Minibinder design against an Ottowia acyl carrier protein

The target was the acyl carrier protein of an unclassified Ottowia.

Target sequence: MTSPVAHELLRLAQRFFKIDQAAIQPDTPLNAVGDSLDMVDFLADVEAEFGIAISDADLADARSVGDLATVVERLCAEKQAKAGAKVAS

Starting binder sequence: PSEAERLRRRLKEELEELEIMVPEPSESFYEDVDKLLREVEEAPDPEELYKRVQRFIEFVKRSQ

This is the structural model for those sequences.
């Protein structure tokens, strides 16, 4: 049903915010999941878990949990493409 | 003053400005700002706090 990235984001969010998995939907606004500082800390966990850096421009377009999953999926794909290019030479 | 001390001062100023800009701050907002101010004072490398503070400010502004 969900992508591996979306599944892992849900797992991290459940653990971090102590909320029921059913309460988090793709259209759930990020500002409804926790307060502003909690979200900052959650994003730091996401960056560490996936080995990515989420920019302010990335976050400007991410209003919901689903938007965040899309951003993380994109950043992971970019990371893999860059690593693959080095190996393929 | 060192680069770290200049950054600490900048971060404190931005958090103080944010407090003025929020018209009906919650109890958790004040707790969060106080926590961040303490971290700015105590962190050995405040550059790592820059992103954390900027994101906090952005998320607070979004909820306004």
């Amino acid at each position: 049903m969900t992508s591996p990235v979306a599944h892992e984001l849900l797992r991290l969010a459940q653990r971090f915010f102590k909320i029921d998995q059913a309460a988090i939907q793709p259209d759930t606004p990020l500002n409804a999941v926790g307060d502003s500082l909690d979200m900052v800390d959650f994003l730091a966990d996401v960056e560490a878990e996936f080995g990515i850096a989420i920019s302010d421009a990335d976050l400007a377009d991410a209003r919901s949990v689903g938007d965040l999953a899309t951003v993380v999926e994109r950043l992971c794909a970019e990371k893999q493409a860059k690593a693959g290019a080095k190996v393929a030479s | 003053p060192s680069e770290a001390e200049r950054l600490r001062r900048r971060l404190k100023e931005e958090l103080e400005e944010l407090e003025i800009m929020v018209p009906e701050p919650s109890e958790s907002f004040y707790e969060d700002v106080d926590k961040l101010l303490r971290e700015v004072e105590e962190a050995p490398d405040p550059e790592e706090l820059y992103k954390r503070v900027q994101r906090f400010i952005e998320f607070v502004k979004r909820s306004q």

All structures and effects on binding described here were computed predictions, not measurements.

Round 1 made the swaps p.Arg55Ser and p.Phe56Met in helix 3 of the starting binder, the first parent. Arg55 had touched target Val40 and Leu59, formed a salt bridge with Glu47 and hydrogen-bonded to the Ile54 backbone, while Phe56 had rested on target Ser36 and Leu37. The variant came out far behind in the prediction. It had no reliable placement on the target, perhaps because too much packing surface was removed at once.

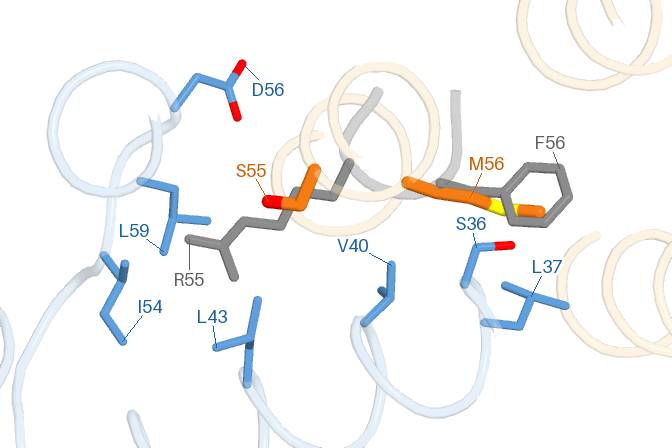
The swaps p.Arg55Ser and p.Phe56Met near target Leu37, Val40 and Leu59, with old side chains gray, new ones orange and target residues blue. Only one of the repeated predictions is pictured each time, with dashes for its possible hydrogen bonds; the text follows the consensus of the predictions, so the two can differ.

Round 2 combined p.Lys51Asn, p.Arg52His, p.Arg55His and p.Phe59Asn. Binder Lys51 and Arg55 had paired with target Glu47, Arg52 with target Asp41, and Phe59 had covered target Ser36, Met39, Val40 and Leu43. In the prediction this set fell far behind the parent. No trustworthy complex emerged, plausibly because both charge pairing and nonpolar cover were reduced.

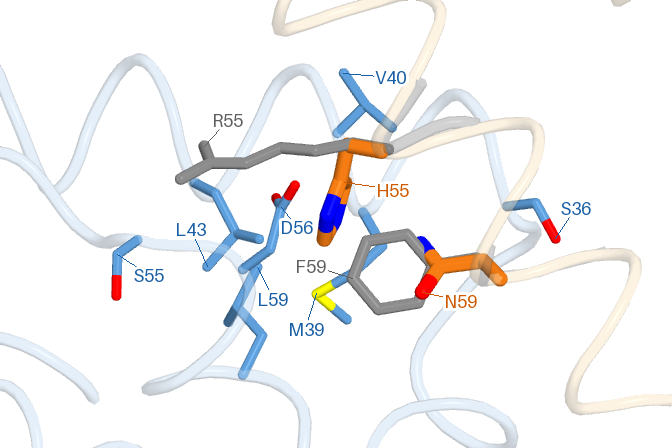
The swaps p.Arg55His and p.Phe59Asn, laid onto the parent's pose near target Met39, Val40 and Leu43.

Round 3 tried p.Lys51Leu and p.Phe56Asn, replacing the partner of target Glu47 and the ring against target Ser36 and Leu37. The pair came out far behind in the prediction. Its position on the target was unresolved. A small polar amide probably suited Leu37 poorly, although the two swaps could not be judged separately.

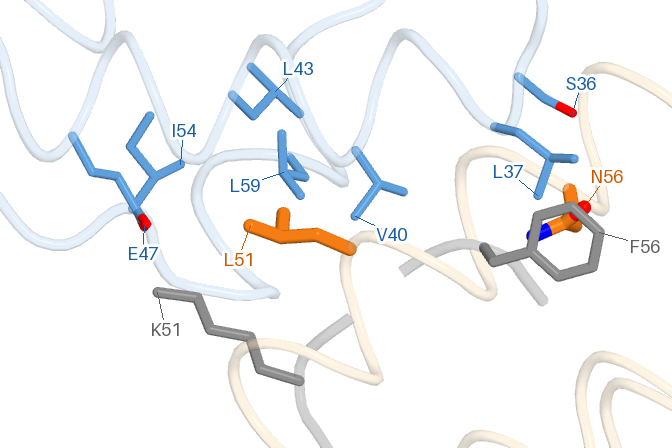
The swaps p.Phe56Asn and p.Lys51Leu with target Ser36, Leu37 and Glu47.

Round 4 introduced p.Arg55Thr, p.Phe56Tyr, p.Phe59Leu and p.Arg62Gln. Binder Arg55 had reached target Val40, Glu47, Ile54 and Leu59, and the phenylalanines had covered the target patch from Ser36 to Leu43. Binder Arg62 had hydrogen-bonded to the target backbone at Leu59 and Ala62, close to the like charge of Arg63. This design came out ahead in the prediction and became the parent.

Thr55 retained the packing on target Val40 and Leu59, Tyr56 added target Val40 to its neighbors, and binder Leu59 touched only target Met39. Gln62 kept the bond to target Leu59 and lay against Arg63. Elsewhere, binder Ser28 gained a hydrogen bond to target Asp35, Lys51 bonded to the target Ile54 backbone, Ser63 met target Asn31, and Arg52 left target Val40. Relief of the repulsion near Arg63 may have helped, but no single swap could be credited.

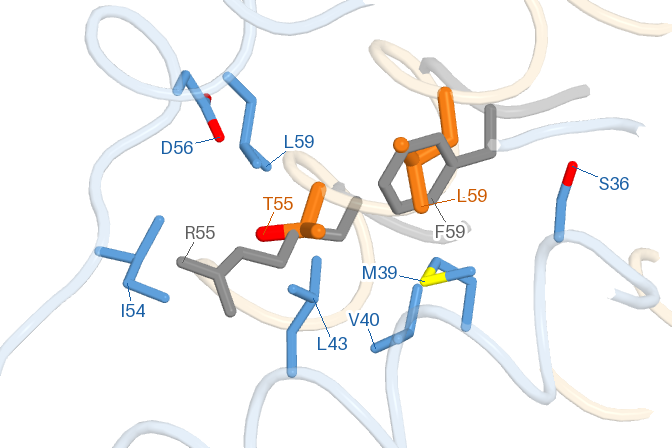
The swaps p.Arg55Thr and p.Phe59Leu with target Met39, Val40 and Leu59.

Round 5 applied p.Tyr56Thr and p.Leu59Tyr. Binder Tyr56 had lain across target Ser36, Leu37 and Val40, and binder Leu59 against target Met39. The prediction put the variant far behind the new parent. It found no dependable docking position. Threonine may have been too short to replace the ring, and tyrosine may have brought a hydroxyl into nonpolar surroundings.

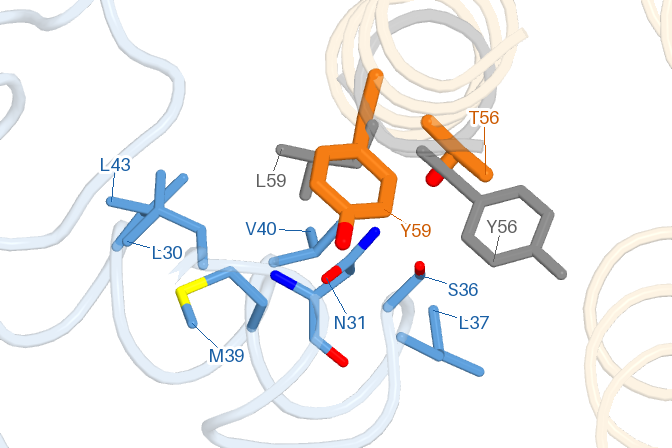
The swaps p.Leu59Tyr and p.Tyr56Thr, overlaid on the parent's pose near target Leu37, Met39 and Val40.

In round 6 the swaps were p.Lys51Phe and p.Arg52Lys. Lys51 had engaged target Glu47 and the Ile54 backbone, and Arg52 had paired with target Asp41. The result came out behind in the prediction. Phe51 leaned on target Ile54 and Ser55, Lys52 kept the salt bridge and touched target Val40, and binder Ser28 lost its bond to target Asp35. The added packing apparently did not make up for the other changes.

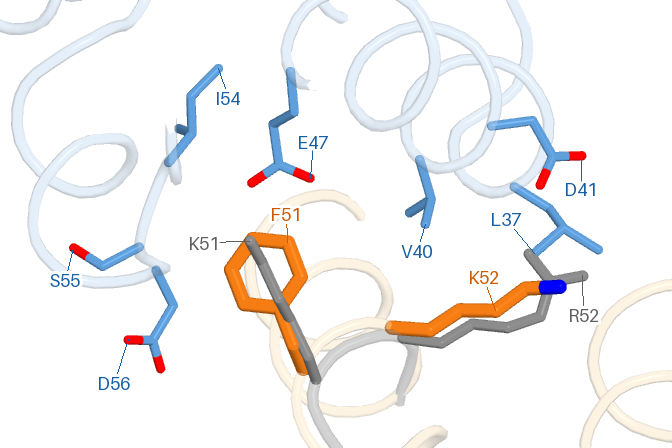
The swaps p.Lys51Phe and p.Arg52Lys with target Asp41, Glu47 and Ile54.

Round 7 paired p.Lys51Glu with p.Gln54Glu. Binder Lys51 had bonded to target Glu47 and Ile54, whereas binder Gln54 had only grazed target Asp56. The variant came out about level in the prediction, and the parent was kept. Glu51 made no lasting contact, and Glu54 sat near the like charge of Asp56. These contacts did not explain the tie, which suggested that the Lys51 salt bridge was dispensable.

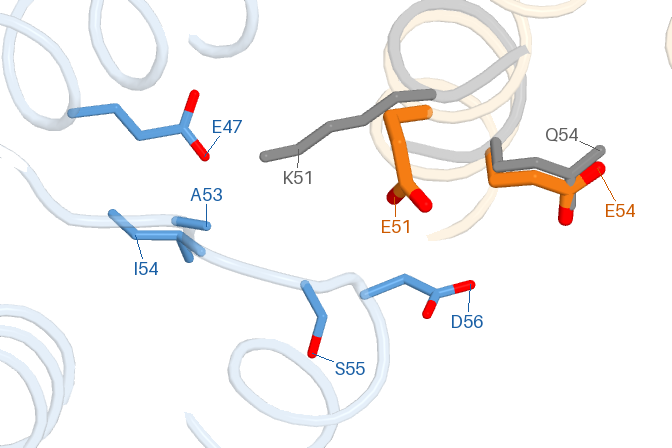
The swaps p.Lys51Glu and p.Gln54Glu with target Glu47, Ile54 and Asp56.

Round 8 tested p.Lys51Leu and p.Thr55Pro, changing the lysine that reached target Glu47 and Ile54 and the threonine that touched target Val40 and Leu59. This design landed far behind in the prediction. No clear binding mode was found. Proline lacks a backbone amide hydrogen and may have distorted helix 3 where it met the target.

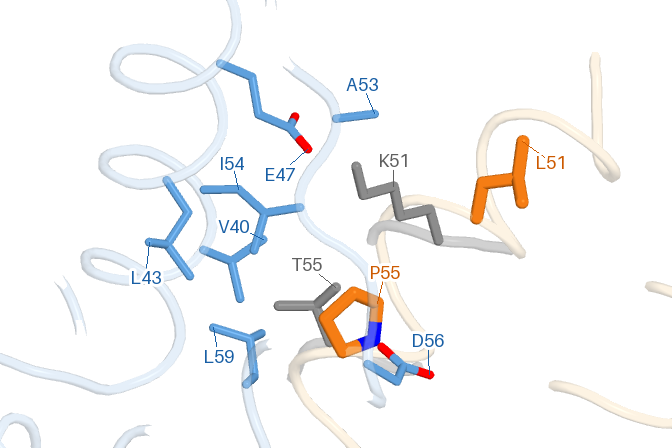
The swaps p.Lys51Leu and p.Thr55Pro, set onto the parent's pose near target Val40, Glu47 and Leu59.

Round 9 made p.Arg52Lys and p.Leu59Asp at the binder positions facing target Asp41 and Met39, respectively. In the prediction the pair came out far behind. The binder could not be placed reliably. Since Lys52 had allowed a defined complex in round 6, the likelier cause was aspartate, whose charge is costly to bury against methionine.

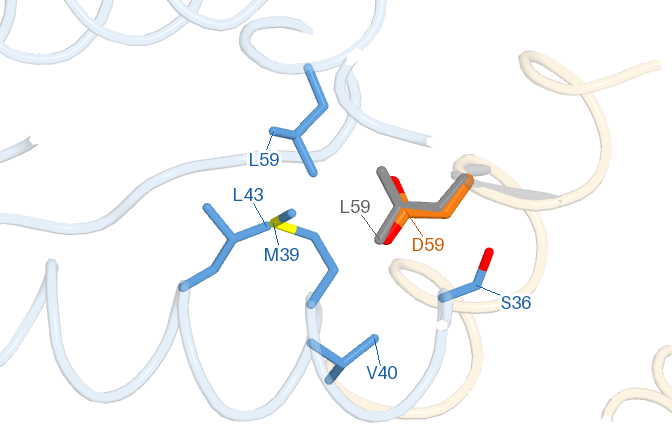
The swap p.Leu59Asp, laid onto the parent's pose near target Met39, Val40 and Leu43.

Round 10 brought in p.Lys51Arg and p.Arg52Tyr, where the old side chains had formed salt bridges with target Glu47 and Asp41, respectively. The variant finished far behind the parent in the prediction. It gave no convincing complex. Arginine preserved the charge at binder position 51, so suspicion fell more on the bulky, neutral tyrosine opposite Asp41.

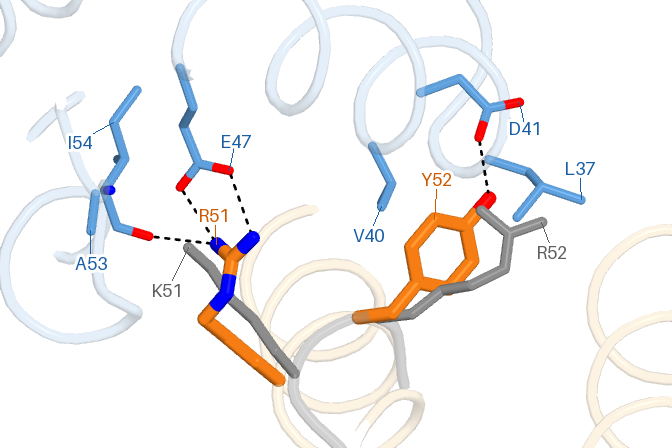
The swaps p.Lys51Arg and p.Arg52Tyr with target Val40, Asp41 and Glu47.

Round 11 combined p.Leu59Phe with p.Val60Gln. Binder Leu59 had contacted target Met39, and Val60 had just brushed target Ser36. The design came out far behind in the prediction. Phe59 covered target Met39, Val40 and Leu43, Gln60 hydrogen-bonded to target Ser36, and Arg52 regained target Val40. However, binder Ser28, Gln62 and Ser63 lost their respective contacts with target Asp35, Arg63 and Asn31. The larger side chains may have shifted the binder, gaining central packing at the expense of the edges.

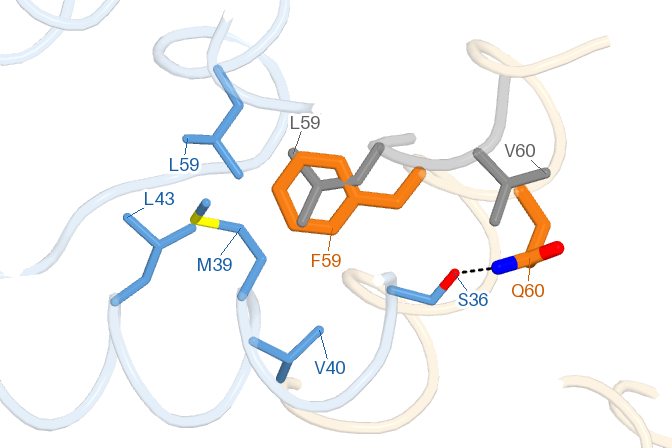
The swaps p.Leu59Phe and p.Val60Gln with target Ser36, Met39 and Leu43.

Round 12 tried p.Glu31Arg in helix 2 and p.Gln54Met in helix 3. Glu31 had made no lasting target contact, and Gln54 had only skimmed target Asp56. The prediction placed this variant ahead, and it became the parent. Arg31 still had no steady partner and Met54 hardly reached Asp56, though binder Arg52 now lay against target Val40. Direct contacts explained little, but a more positive binder may have suited the acidic target.

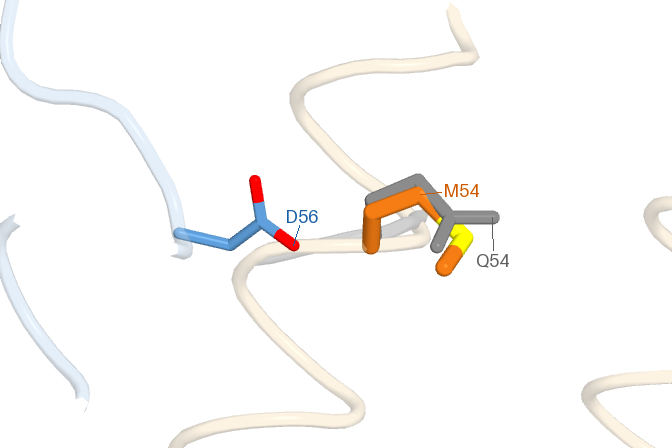
The swap p.Gln54Met beside target Asp56.

Round 13 comprised p.Asp32Tyr, p.Lys51Gln, p.Met54Tyr and p.Gln62Tyr. Binder Asp32 had touched target Leu37 near the like charge of Asp35. Lys51 had bonded to target Glu47 and Ile54, Met54 had grazed target Asp56, and Gln62 had bonded to the target Leu59 backbone. Together the swaps came out far behind in the prediction. No settled arrangement was obtained, possibly because the added rings crowded the interface.

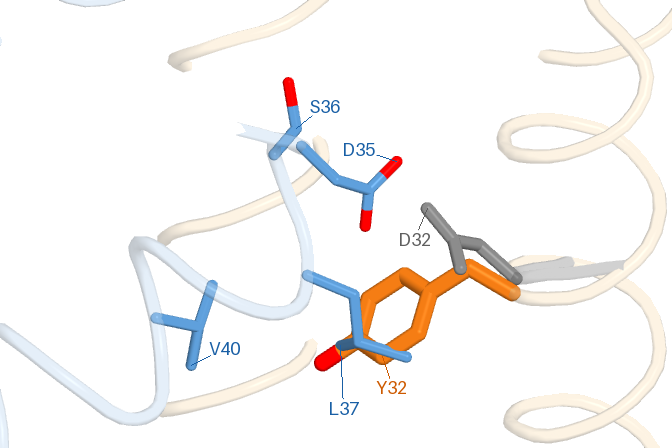
The swap p.Asp32Tyr, overlaid on the parent's pose near target Asp35 and Leu37.

Round 14 made p.Asp32Leu, p.Arg52Gln, p.Leu59Glu and p.Gln62Arg. The old residues had contacted, in order, target Leu37, Val40 with Asp41, Met39, and the Leu59 backbone. The prediction left this design far behind. It lacked a credible placement. Likely contributors were an acid beside target Met39, the loss of a partner for target Asp41, and renewed positive charge near target Arg63.

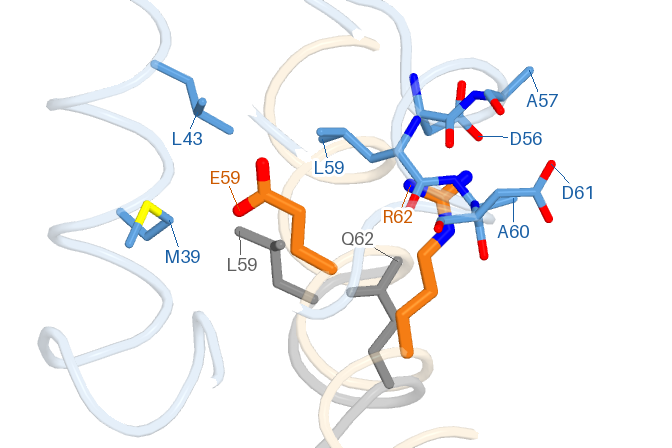
The swaps p.Leu59Glu and p.Gln62Arg, set onto the parent's pose near target Met39, Leu59 and Ala60.

Round 15 changed helix 2 with p.Glu27Arg and p.Ser28Ala. Glu27 had no regular partner on the target, while Ser28 had hydrogen-bonded to target Asp35. Variant and parent came out roughly even in the prediction, so the parent stayed. Arg27 formed no stable contact and Ala28 scarcely reached Asp35. The serine's bond was probably worth little, unless the added positive charge offset its loss.

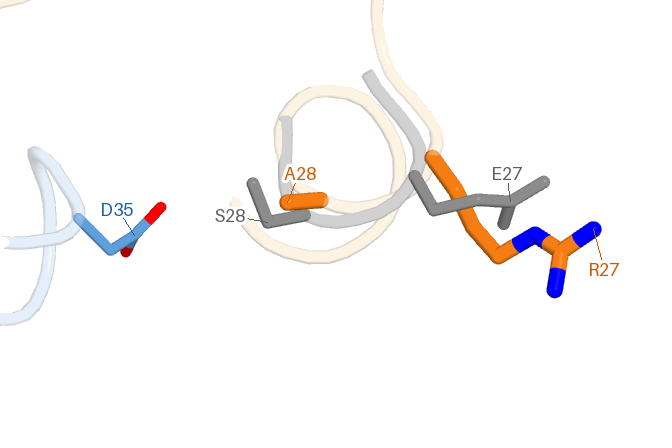
The swaps p.Ser28Ala and p.Glu27Arg with target Asp35.

Round 16 introduced p.Ser28Lys, p.Asp32Ser, p.Thr55Lys and p.Tyr56Leu. Ser28 had bonded to target Asp35, Asp32 had touched target Leu37, Thr55 had met target Val40, and Tyr56 had spanned target Ser36, Leu37 and Val40. This combination came out far behind in the prediction. Its binding mode was undefined, as with every variant lacking a ring at binder position 56, although the other swaps may also have contributed.

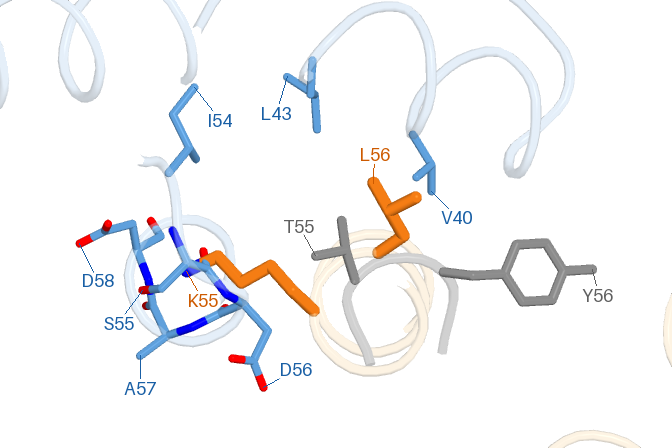
The swaps p.Tyr56Leu and p.Thr55Lys, laid onto the parent's pose near target Val40, Leu43 and Asp56.

Round 17 applied p.Tyr50Arg and p.Glu58Leu. Binder Tyr50 had made no persistent target contact, and Glu58 had rested against target Ala60. The variant came out ahead in the prediction and replaced the parent. Leu58 settled against target Asp56 and Leu59, binder Thr55 gained a hydrogen bond to target Asp56, and Arg50 found no steady partner. Leucine probably suited this nonpolar spot bordered by acids better than glutamate had, though both swaps also made the binder more positive.

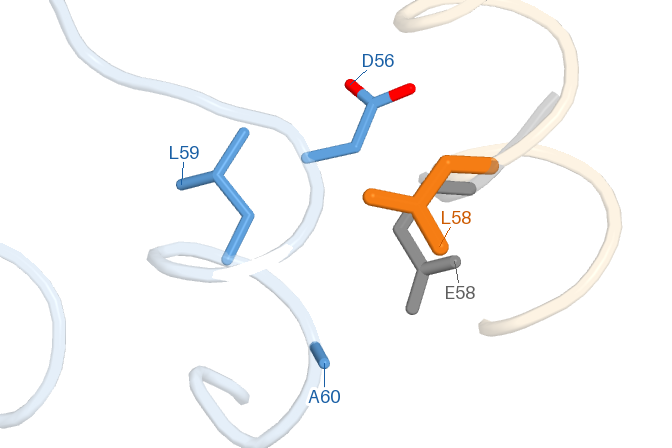
The swap p.Glu58Leu with target Asp56, Leu59 and Ala60.

The round 17 design was the best overall and came out far ahead of the start in the prediction, with a confidently modelled interface. It carried p.Glu31Arg, p.Tyr50Arg, p.Gln54Met, p.Arg55Thr, p.Phe56Tyr, p.Glu58Leu, p.Phe59Leu and p.Arg62Gln.

Final binder sequence: PSEAERLRRRLKEELEELEIMVPEPSESFYRDVDKLLREVEEAPDPEELRKRVMTYILLVKQSQ

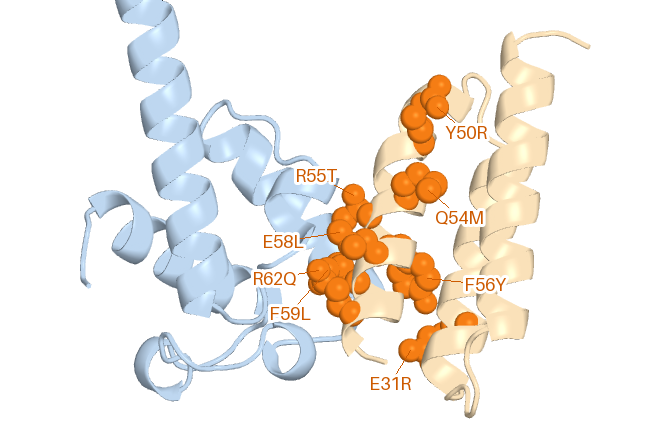
The whole final complex, with the target pale blue, the binder pale orange and side chains that differ from the start as orange spheres.

For this target, the predictions favored an interface carried by binder helix 3, with an uncharged center. That meant an aromatic ring at position 56 over target Ser36 and Leu37, leucine at 59 against target Met39, threonine at 55 between target Val40 and Asp56, and leucine at 58 against target Leu59. From helix 2, binder Asp32 and Leu36 added cover for target Leu37.

Around that center, the predictions favored arginine at binder position 52 opposite target Asp41 and neutral glutamine at 62 beside target Arg63. Binder Lys51 paired with target Glu47 but appeared replaceable in one setting, and added positive charge outside the contact area accompanied gains without guaranteeing them.

The predictions disfavored designs that lost the ring at binder position 56, put polar or acidic side chains at 59, removed the charge at 52, placed proline at 55, or enlarged 59 and 60 together. Because every round changed several residues, these preferences were inferred from combinations of swaps.